Scientist: The target is a nuclear transport factor 2 family protein from Cytophagales: MDRKLNWLKEAFSRDLSIMQDGQVVGGMHRDLLGHDVEAYLNATRLRFDVTGFLFHSVTVHDLNAGNQVIGHIAFSFGKRAELKLASGESYLWKRHSMLMREWDMIRETPDGLPEKEVVSYDLTRKFFEDAGDISVHEDKPIAAVELIILTGLFIRNYFQRRRRIAAGAGAIAATT

The starting design is a 64-residue minibinder: MFDLEDYSAEELKKMIEEVRQALEEAERRMEEGDDDDGEDLKEEMRELEKMLAVIEAAYAEARQ

Predicted structure:
Amino acid sequence: MDRKLNWLKEAFSRDLSIMQDGQVVGGMHRDLLGHDVEAYLNATRLRFDVTGFLFHSVTVHDLNAGNQVIGHIAFSFGKRAELKLASGESYLWKRHSMLMREWDMIRETPDGLPEKEVVSYDLTRKFFEDAGDISVHEDKPIAAVELIILTGLFIRNYFQRRRRIAAGAGAIAATT
Amino acid sequence: MFDLEDYSAEELKKMIEEVRQALEEAERRMEEGDDDDGEDLKEEMRELEKMLAVIEAAYAEARQ
């Protein structure tokens, strides 16, 4: 089984593509009128239901199982986020630097301590698009691996959108 | 291209209140906070302040 994928997002697009061996195997789309995101990867199909502009509450729904809630994402200050699955497993989203060019999904122990980096992501910047690699470090099949992969991209996109909005403050200062 | 012009004045007002509440919570954590989260929290507060300025400008435009 291939342990490597890549992703591509055109600048300012609501869409992101996930590829494996040159073929599109997944994608994400943010709703035009809201903040909700639909996503798929292989057979996995999810909806991230967002409450609030700053993502006060995000629930993860399985679109293949009657929109059942299968997880929750909690955001905390310092660009931190945690995915908690209905199974009781939890994963930490963590960036390697303030520029968010590399980040991981890290499985936690029941006590909330980092245990293992399960998925790693990077950003290879291009002039007109964001693109990067996704590396899966789990040797055994994980029923939730696709969910974990999609969640790590979802969280990155949220933090990137905040950075884009904040960048507009420079334009305001220059004009006043 | 992300654009705040798609939001109504009422939606922008709600966004302003959310950001202000987040800033108040961040300041409370700074007062209680310890060493480990200080730089990340300061970065987040600067980001939220910048976001607030941008959203407030959009709100002023939408009210006209």

Where do they meet?

Colleague: The binder's two helices lie against the target's Phe53 and Phe77 loops, its basic Lys79 and Arg95, and its helical stretch from Arg161 to Ala169. All structures and binding effects here are predictions from modelled interfaces, not measurements.

Scientist: Take the binder mutations Met1→Asn, Phe2→Pro and Arg29→Ala. In the opening loop, Met1 rests on the target's Phe12 and Phe2 grazes it; Arg29, in the first helix, lies against the target's Phe77. What happens?

Colleague: This candidate is predicted to bind more tightly and becomes the baseline. Pro2 takes over at Phe12, while Ala29 only brushes Phe77. The binder's Asp3 now hydrogen-bonds through its backbone to the target's Arg161 and packs against Arg164 and Ile165. A better-seated loop may explain the gain, though no single mutation can be credited.

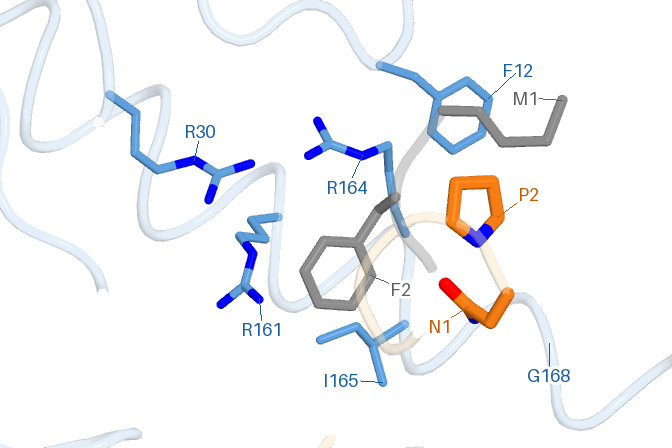
Phe2→Pro and Met1→Asn near the target's Phe12, Arg164 and Ile165, with old side chains gray, new ones orange and target residues blue. Here and below, any dashes link polar atoms that lie close in one sampled model; only those that persist from model to model count as bonds in the text.

Scientist: What about Asn1→Arg, Leu4→Ile and Ala22→Glu? Asn1 skims the target's helix, Leu4 packs against its Ile165, and Ala22, in the first helix, grazes its Leu54 and Phe77.

Colleague: Computed binding goes down sharply. Ile4 has no lasting contact, and Glu22 presses against Leu54 and Phe77. Putting a charge against those oily side chains is probably costly, as is loosening the loop.

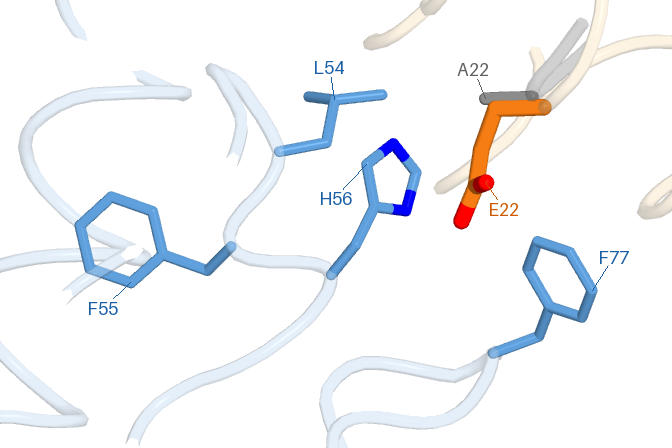
Ala22→Glu beside the target's Leu54 and Phe77.

Scientist: And Asn1→Tyr, Ala29→Trp and Glu39→Met? The old residues only brush the target, at its helix, Phe77 and Met98 respectively.

Colleague: The candidate is predicted to bind more weakly. Tyr1 reaches the target's Ile172, but Trp29 and Met39 find no steady partner, and the binder's Glu47 stops packing against Arg163. The added hydrophobic bulk seems mostly unused.

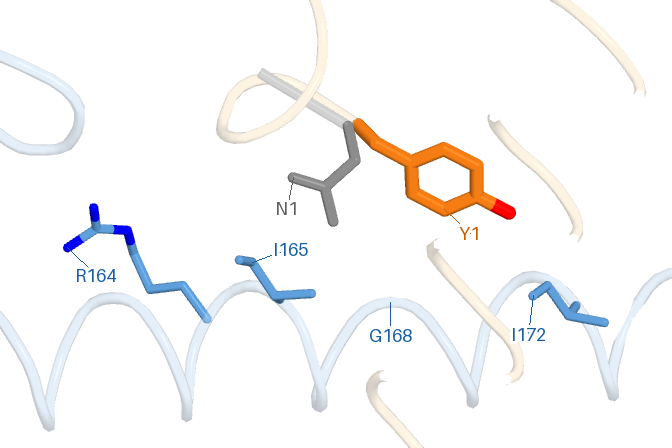
Asn1→Tyr near the target's Ile165 and Ile172.

Scientist: Consider Asp3→Leu, Glu43→Phe and Glu47→Arg. Asp3 forms salt bridges with the target's Arg161 and Arg164. In the second helix, Glu43 touches its Met98, and Glu47 pairs with its Lys79 and Arg162.

Colleague: Computed binding goes down a long way, and no reliable pose emerges, so new contacts are unknown. Stripping acids from a positive surface and adding an arginine plausibly trades attraction for repulsion.

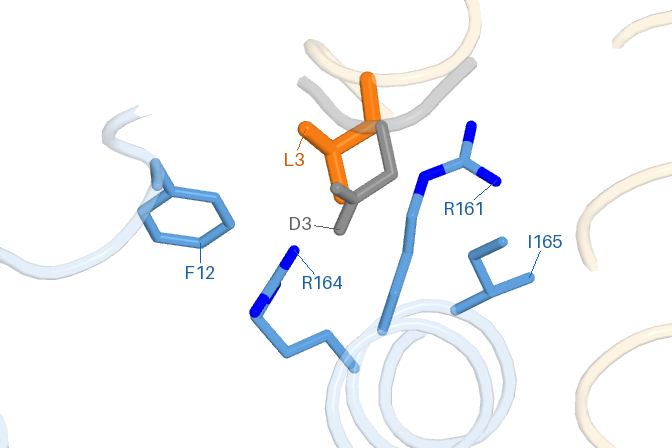
Asp3→Leu overlaid on the baseline's pose, near the target's Arg161 and Arg164.

Scientist: Suppose the charges stay, with Asp3→Glu, Glu18→Asp and Glu47→Asp? Asp3 and Glu47 hold those same salt bridges, and Glu18, in the first helix, hydrogen-bonds to the target's backbone at Phe53 and Leu54.

Colleague: That candidate is predicted to bind much more weakly. Glu3 keeps its partners and adds the target's Arg30. However, Asp18 loses the backbone bonds, and Asp47 holds Lys79 but loses Arg162. Aspartate is one carbon shorter than glutamate, so reach is the likely problem.

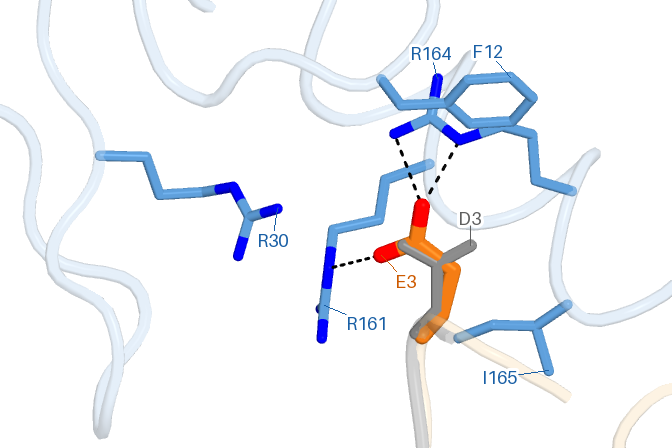
Asp3→Glu among the target's Arg30, Arg161 and Arg164.

Scientist: How about Asp6→Glu, Glu44→Val and Leu48→Lys? Asp6 grazes the target's Leu32. In the second helix, Glu44 contacts its Phe77, Gly78 backbone and Arg162, while Leu48 lightly touches its Leu54, Phe77 and Arg162.

Colleague: Computed binding goes down steeply, with no trustworthy pose. Valine cannot make Glu44's polar bonds, and lysine would bring positive charge to a largely oily spot beside Arg162. Either could contribute.

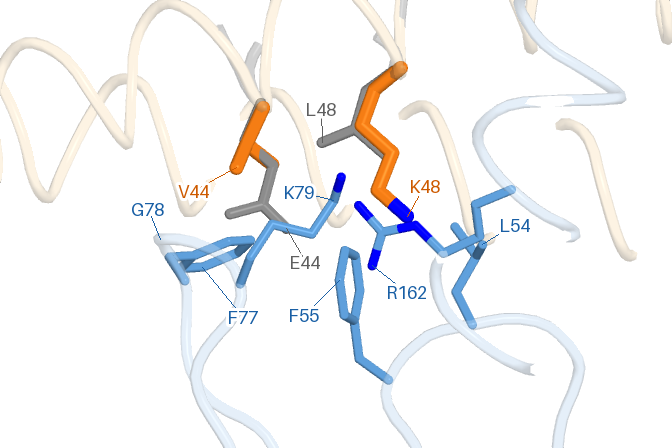
Glu44→Val and Leu48→Lys overlaid on the baseline's pose, near the target's Phe77 and Arg162.

Scientist: What of Glu11→Gln, Asp37→Asn and Leu48→Phe? Glu11, in the first helix, has no steady partner. Asp37, in the second, pairs with the target's Arg80, and Leu48 makes those light contacts.

Colleague: Computed binding goes up, and all three mutations enter the baseline. Phe48 packs against the target's Leu54, Phe77 and Arg162, Asn37 hydrogen-bonds to Arg80, and Gln11 brushes Leu33. The ring plausibly fills space that leucine leaves open, though its effect is not isolated.

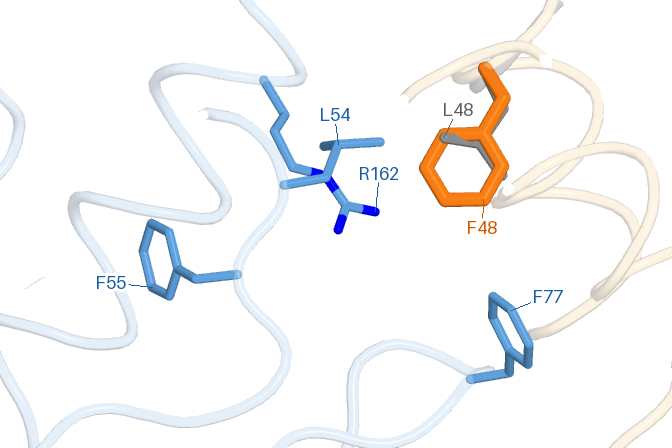
Leu48→Phe among the target's Leu54, Phe77 and Arg162.

Scientist: Now Asp6→Glu, Glu44→Leu and Glu47→Ser. In this baseline Asp6 pairs with the target's Arg14, and both glutamates with its Arg162.

Colleague: The candidate is predicted to bind far more weakly, and its placement is uncertain. Removing both acids probably leaves Arg162 without a countercharge, although the change at position 6 may also matter.

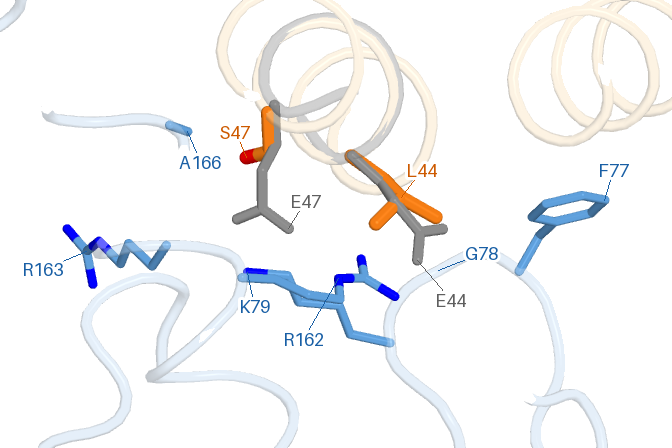
Glu44→Leu and Glu47→Ser overlaid on the baseline's pose, near the target's Lys79 and Arg162.

Scientist: And Asn1→Ser, Asp40→Glu and Glu44→Tyr? Asn1 skims the target's helix, Asp40 in the second helix pairs with its Arg95, and Glu44 contacts its Phe77, Gly78 and Arg162.

Colleague: Computed binding stays about level, so the baseline stands. Glu40 switches to the target's Arg80, and Tyr44 keeps only the packing against Phe77. Glu44's salt bridge therefore looks dispensable here, perhaps because Glu47 remains and the aromatic ring offers some compensation.

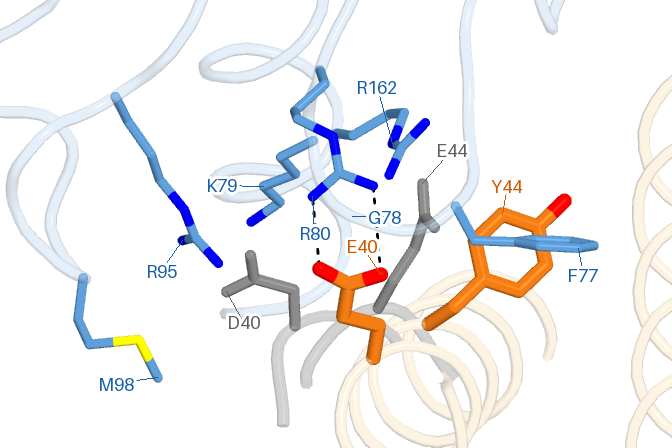
Glu44→Tyr and Asp40→Glu near the target's Phe77, Arg80, Arg95 and Arg162.

Scientist: Take Leu4→Ser, Glu39→Tyr and Phe48→Tyr. Leu4 rests on the target's Ile165, Glu39 grazes its Met98, and Phe48 sits against its Leu54, Phe77 and Arg162.

Colleague: Computed binding goes down heavily, and the binder shifts. Tyr39 lies on Met98, Tyr48 contacts the target's Phe55 and Phe77, and both position 4 and the binder's Asp3 lose their packing on Ile165. The loop may need its leucine, or the new hydroxyl at 48 may suit its oily surroundings poorly.

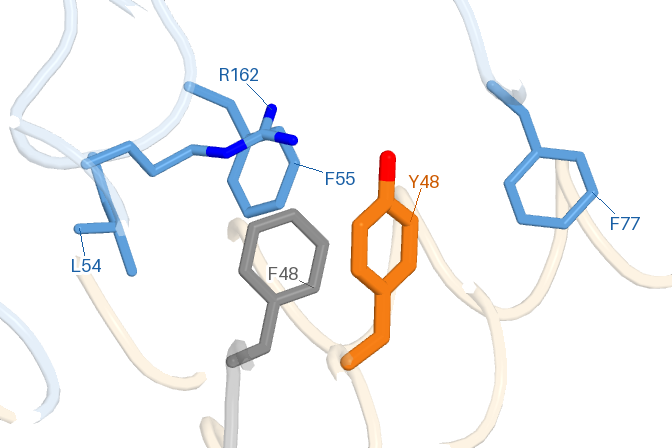
Phe48→Tyr near the target's Leu54, Phe55 and Phe77.

Scientist: What about Asp3→Ala, Glu18→Tyr and Leu41→Val? Asp3 holds the target's Arg161 and Arg164, Glu18 bonds to its Phe53 loop, and Leu41, in the second helix, covers its Phe77.

Colleague: This one is predicted to bind much more weakly, with no dependable pose. Alanine cannot form salt bridges, tyrosine is unlikely to reproduce glutamate's backbone bonds, and valine has less reach, so several anchors may go together.

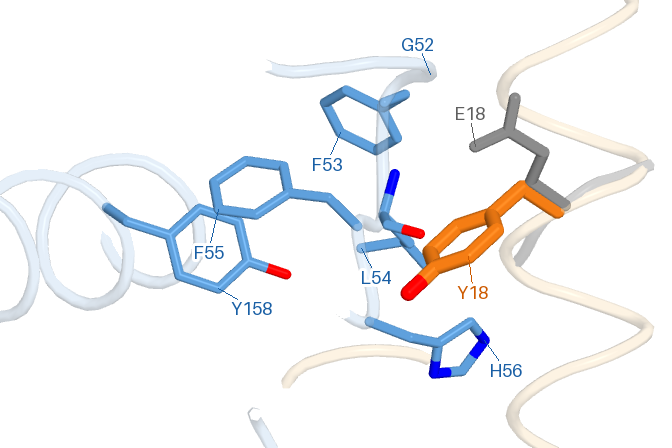
Glu18→Tyr overlaid on the baseline's pose, beside the target's Gly52, Phe53 and Leu54.

Scientist: Consider Ala22→Ile, Glu25→Tyr and Lys50→His. Ala22 grazes the target's Leu54 and Phe77, Glu25 lies against Phe77, and Lys50, in the second helix, covers its Ala166 and Ala169.

Colleague: Computed binding goes down. Ile22 and Tyr25 both contact Phe77, and His50 keeps the alanines. But the binder's Phe48 loses its packing on Leu54 and Phe77, and its Val19 leaves the target's Phe53. Extra bulk on the first helix may displace existing contacts.

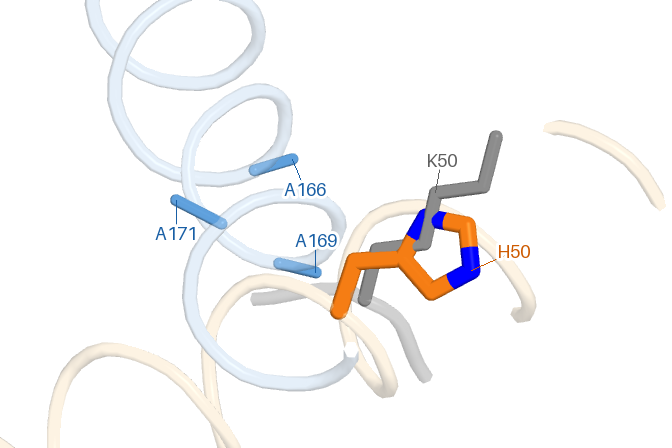
Lys50→His beside the target's Ala166 and Ala169.

Scientist: And Asp3→Glu, Glu25→Met and Asp40→Glu? The old residues contact the target's Arg161 and Arg164, its Phe77, and its Gly78 and Arg95, respectively.

Colleague: Computed binding is essentially unchanged, and the baseline stays. Glu3 keeps both arginines and adds the target's Arg30, Met25 still covers Phe77, and Glu40 moves to Met98. Since Glu3 is tolerated here, the earlier loss involving it more likely comes from shortening positions 18 and 47.

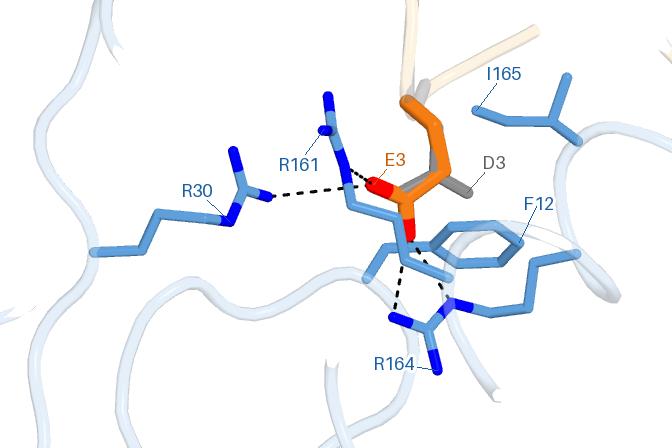
Asp3→Glu near the target's Phe12, Arg30, Arg161 and Arg164.

Scientist: How about Phe48→Leu, Lys50→Ala and Met51→Ile? Phe48 sits on the target's Leu54, Phe77 and Arg162, Lys50 on its Ala166 and Ala169, and Met51 among its Phe53, Arg162, Ile165 and Ala166.

Colleague: The candidate is predicted to bind more weakly. Ile51 keeps the same neighbors, but Leu48 only skims its own, and Ala50 loses Ala169. Thinner packing is the likely cause, consistent with phenylalanine helping at 48.

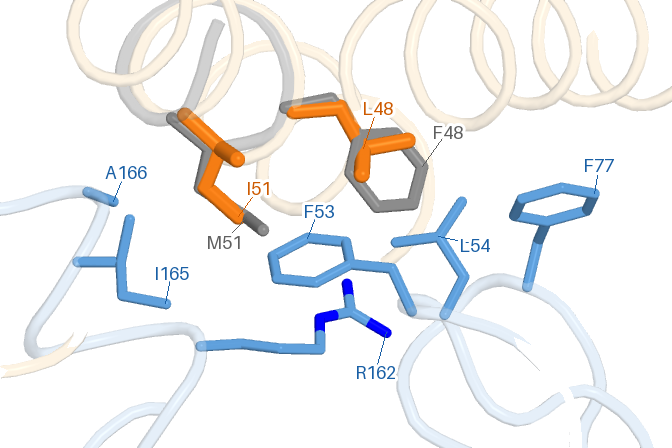
Met51→Ile and Phe48→Leu near the target's Phe53, Leu54, Phe77 and Ile165.

Scientist: What of Pro2→Trp, Asp36→Tyr and Val54→Trp? Pro2 has no steady contact in this baseline. In the second helix, Asp36 grazes the target's Arg80 and Val54 lies against its Ile165, Gly168 and Ala169.

Colleague: Computed binding goes down greatly, and the pose moves. Trp2 nestles among target residues including His35, Phe53 and Arg161, and Tyr36 reaches Phe77 and Arg80. Meanwhile Trp54 loses Gly168, and the binder's Asp3 lets go of Arg161. The large rings seem to gain contacts at the expense of the original fit.

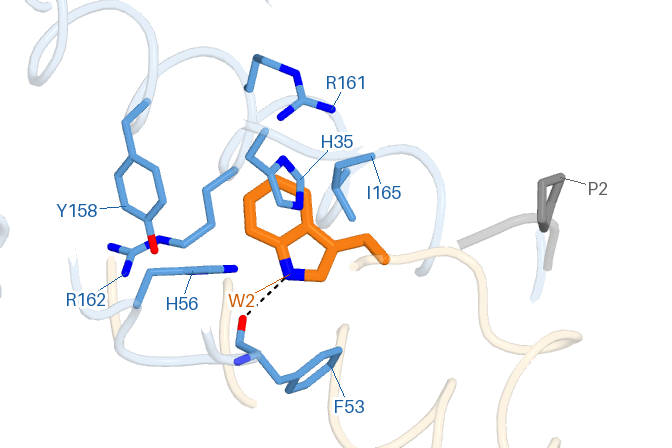
Pro2→Trp near the target's His35, Phe53 and Arg161, with the old binder overlaid on the new pose.

Scientist: And Tyr7→Arg, Glu18→Asp and Glu47→Asp? Tyr7, in the opening loop, hydrogen-bonds to the target's His35 and Arg161. Glu18 holds its Phe53 loop, and Glu47 its Lys79 and Arg162.

Colleague: It is predicted to bind more weakly. Arg7 loses the hydrogen bonds, and the binder's Asp3 detaches from Arg161. Once more Asp18 misses the backbone and Asp47 holds only Lys79, which supports the idea that length matters.

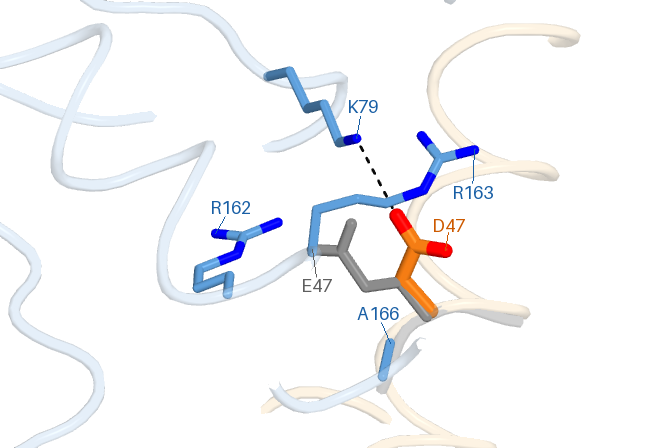
Glu47→Asp near the target's Lys79 and Arg162.

Scientist: Which design comes out best overall?

Colleague: The baseline carrying Met1→Asn, Phe2→Pro, Glu11→Gln, Arg29→Ala, Asp37→Asn and Leu48→Phe. It is predicted to bind more tightly than the start, with a confidently modelled interface: NPDLEDYSAEQLKKMIEEVRQALEEAERAMEEGDDDNGEDLKEEMREFEKMLAVIEAAYAEARQ

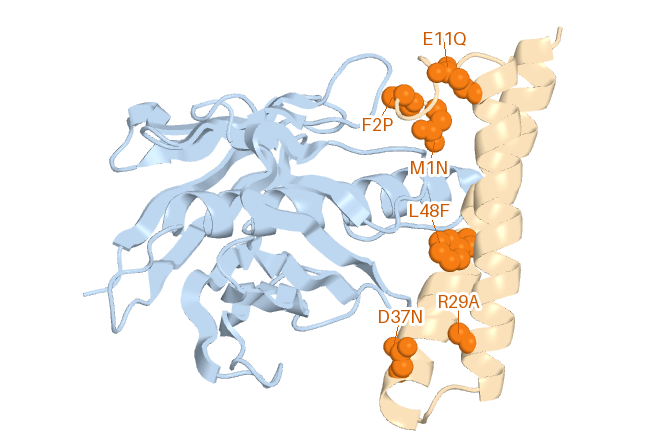
The final complex, with the target pale blue, the binder pale orange and side chains that differ from the start as orange spheres.

Scientist: So what does this target want from a binder?

Colleague: The predictions favor a hydrophobic center flanked by well-placed acids, though every mutation comes in a group, so individual roles are inferred. The binder's Met15, Val19, Met51 and Ile55 cover the target's Phe53, Leu41 and Phe48 cover its Phe77, and Leu4 and Val54 meet its Ile165.

Binder position 3 suits either acid, facing the target's Arg161 and Arg164, with Tyr7 hydrogen-bonding nearby. Positions 18 and 47 favor full-length glutamate, for the Phe53 loop backbone and for Lys79 and Arg162 respectively. Positions 25, 40 and 44 allow some variation.

The predictions discourage removing or shortening those key acids, adding positive charge near the target's arginines, placing polar groups at 48, enlarging Ala22, and adding bulky rings that unseat the binder's opening loop.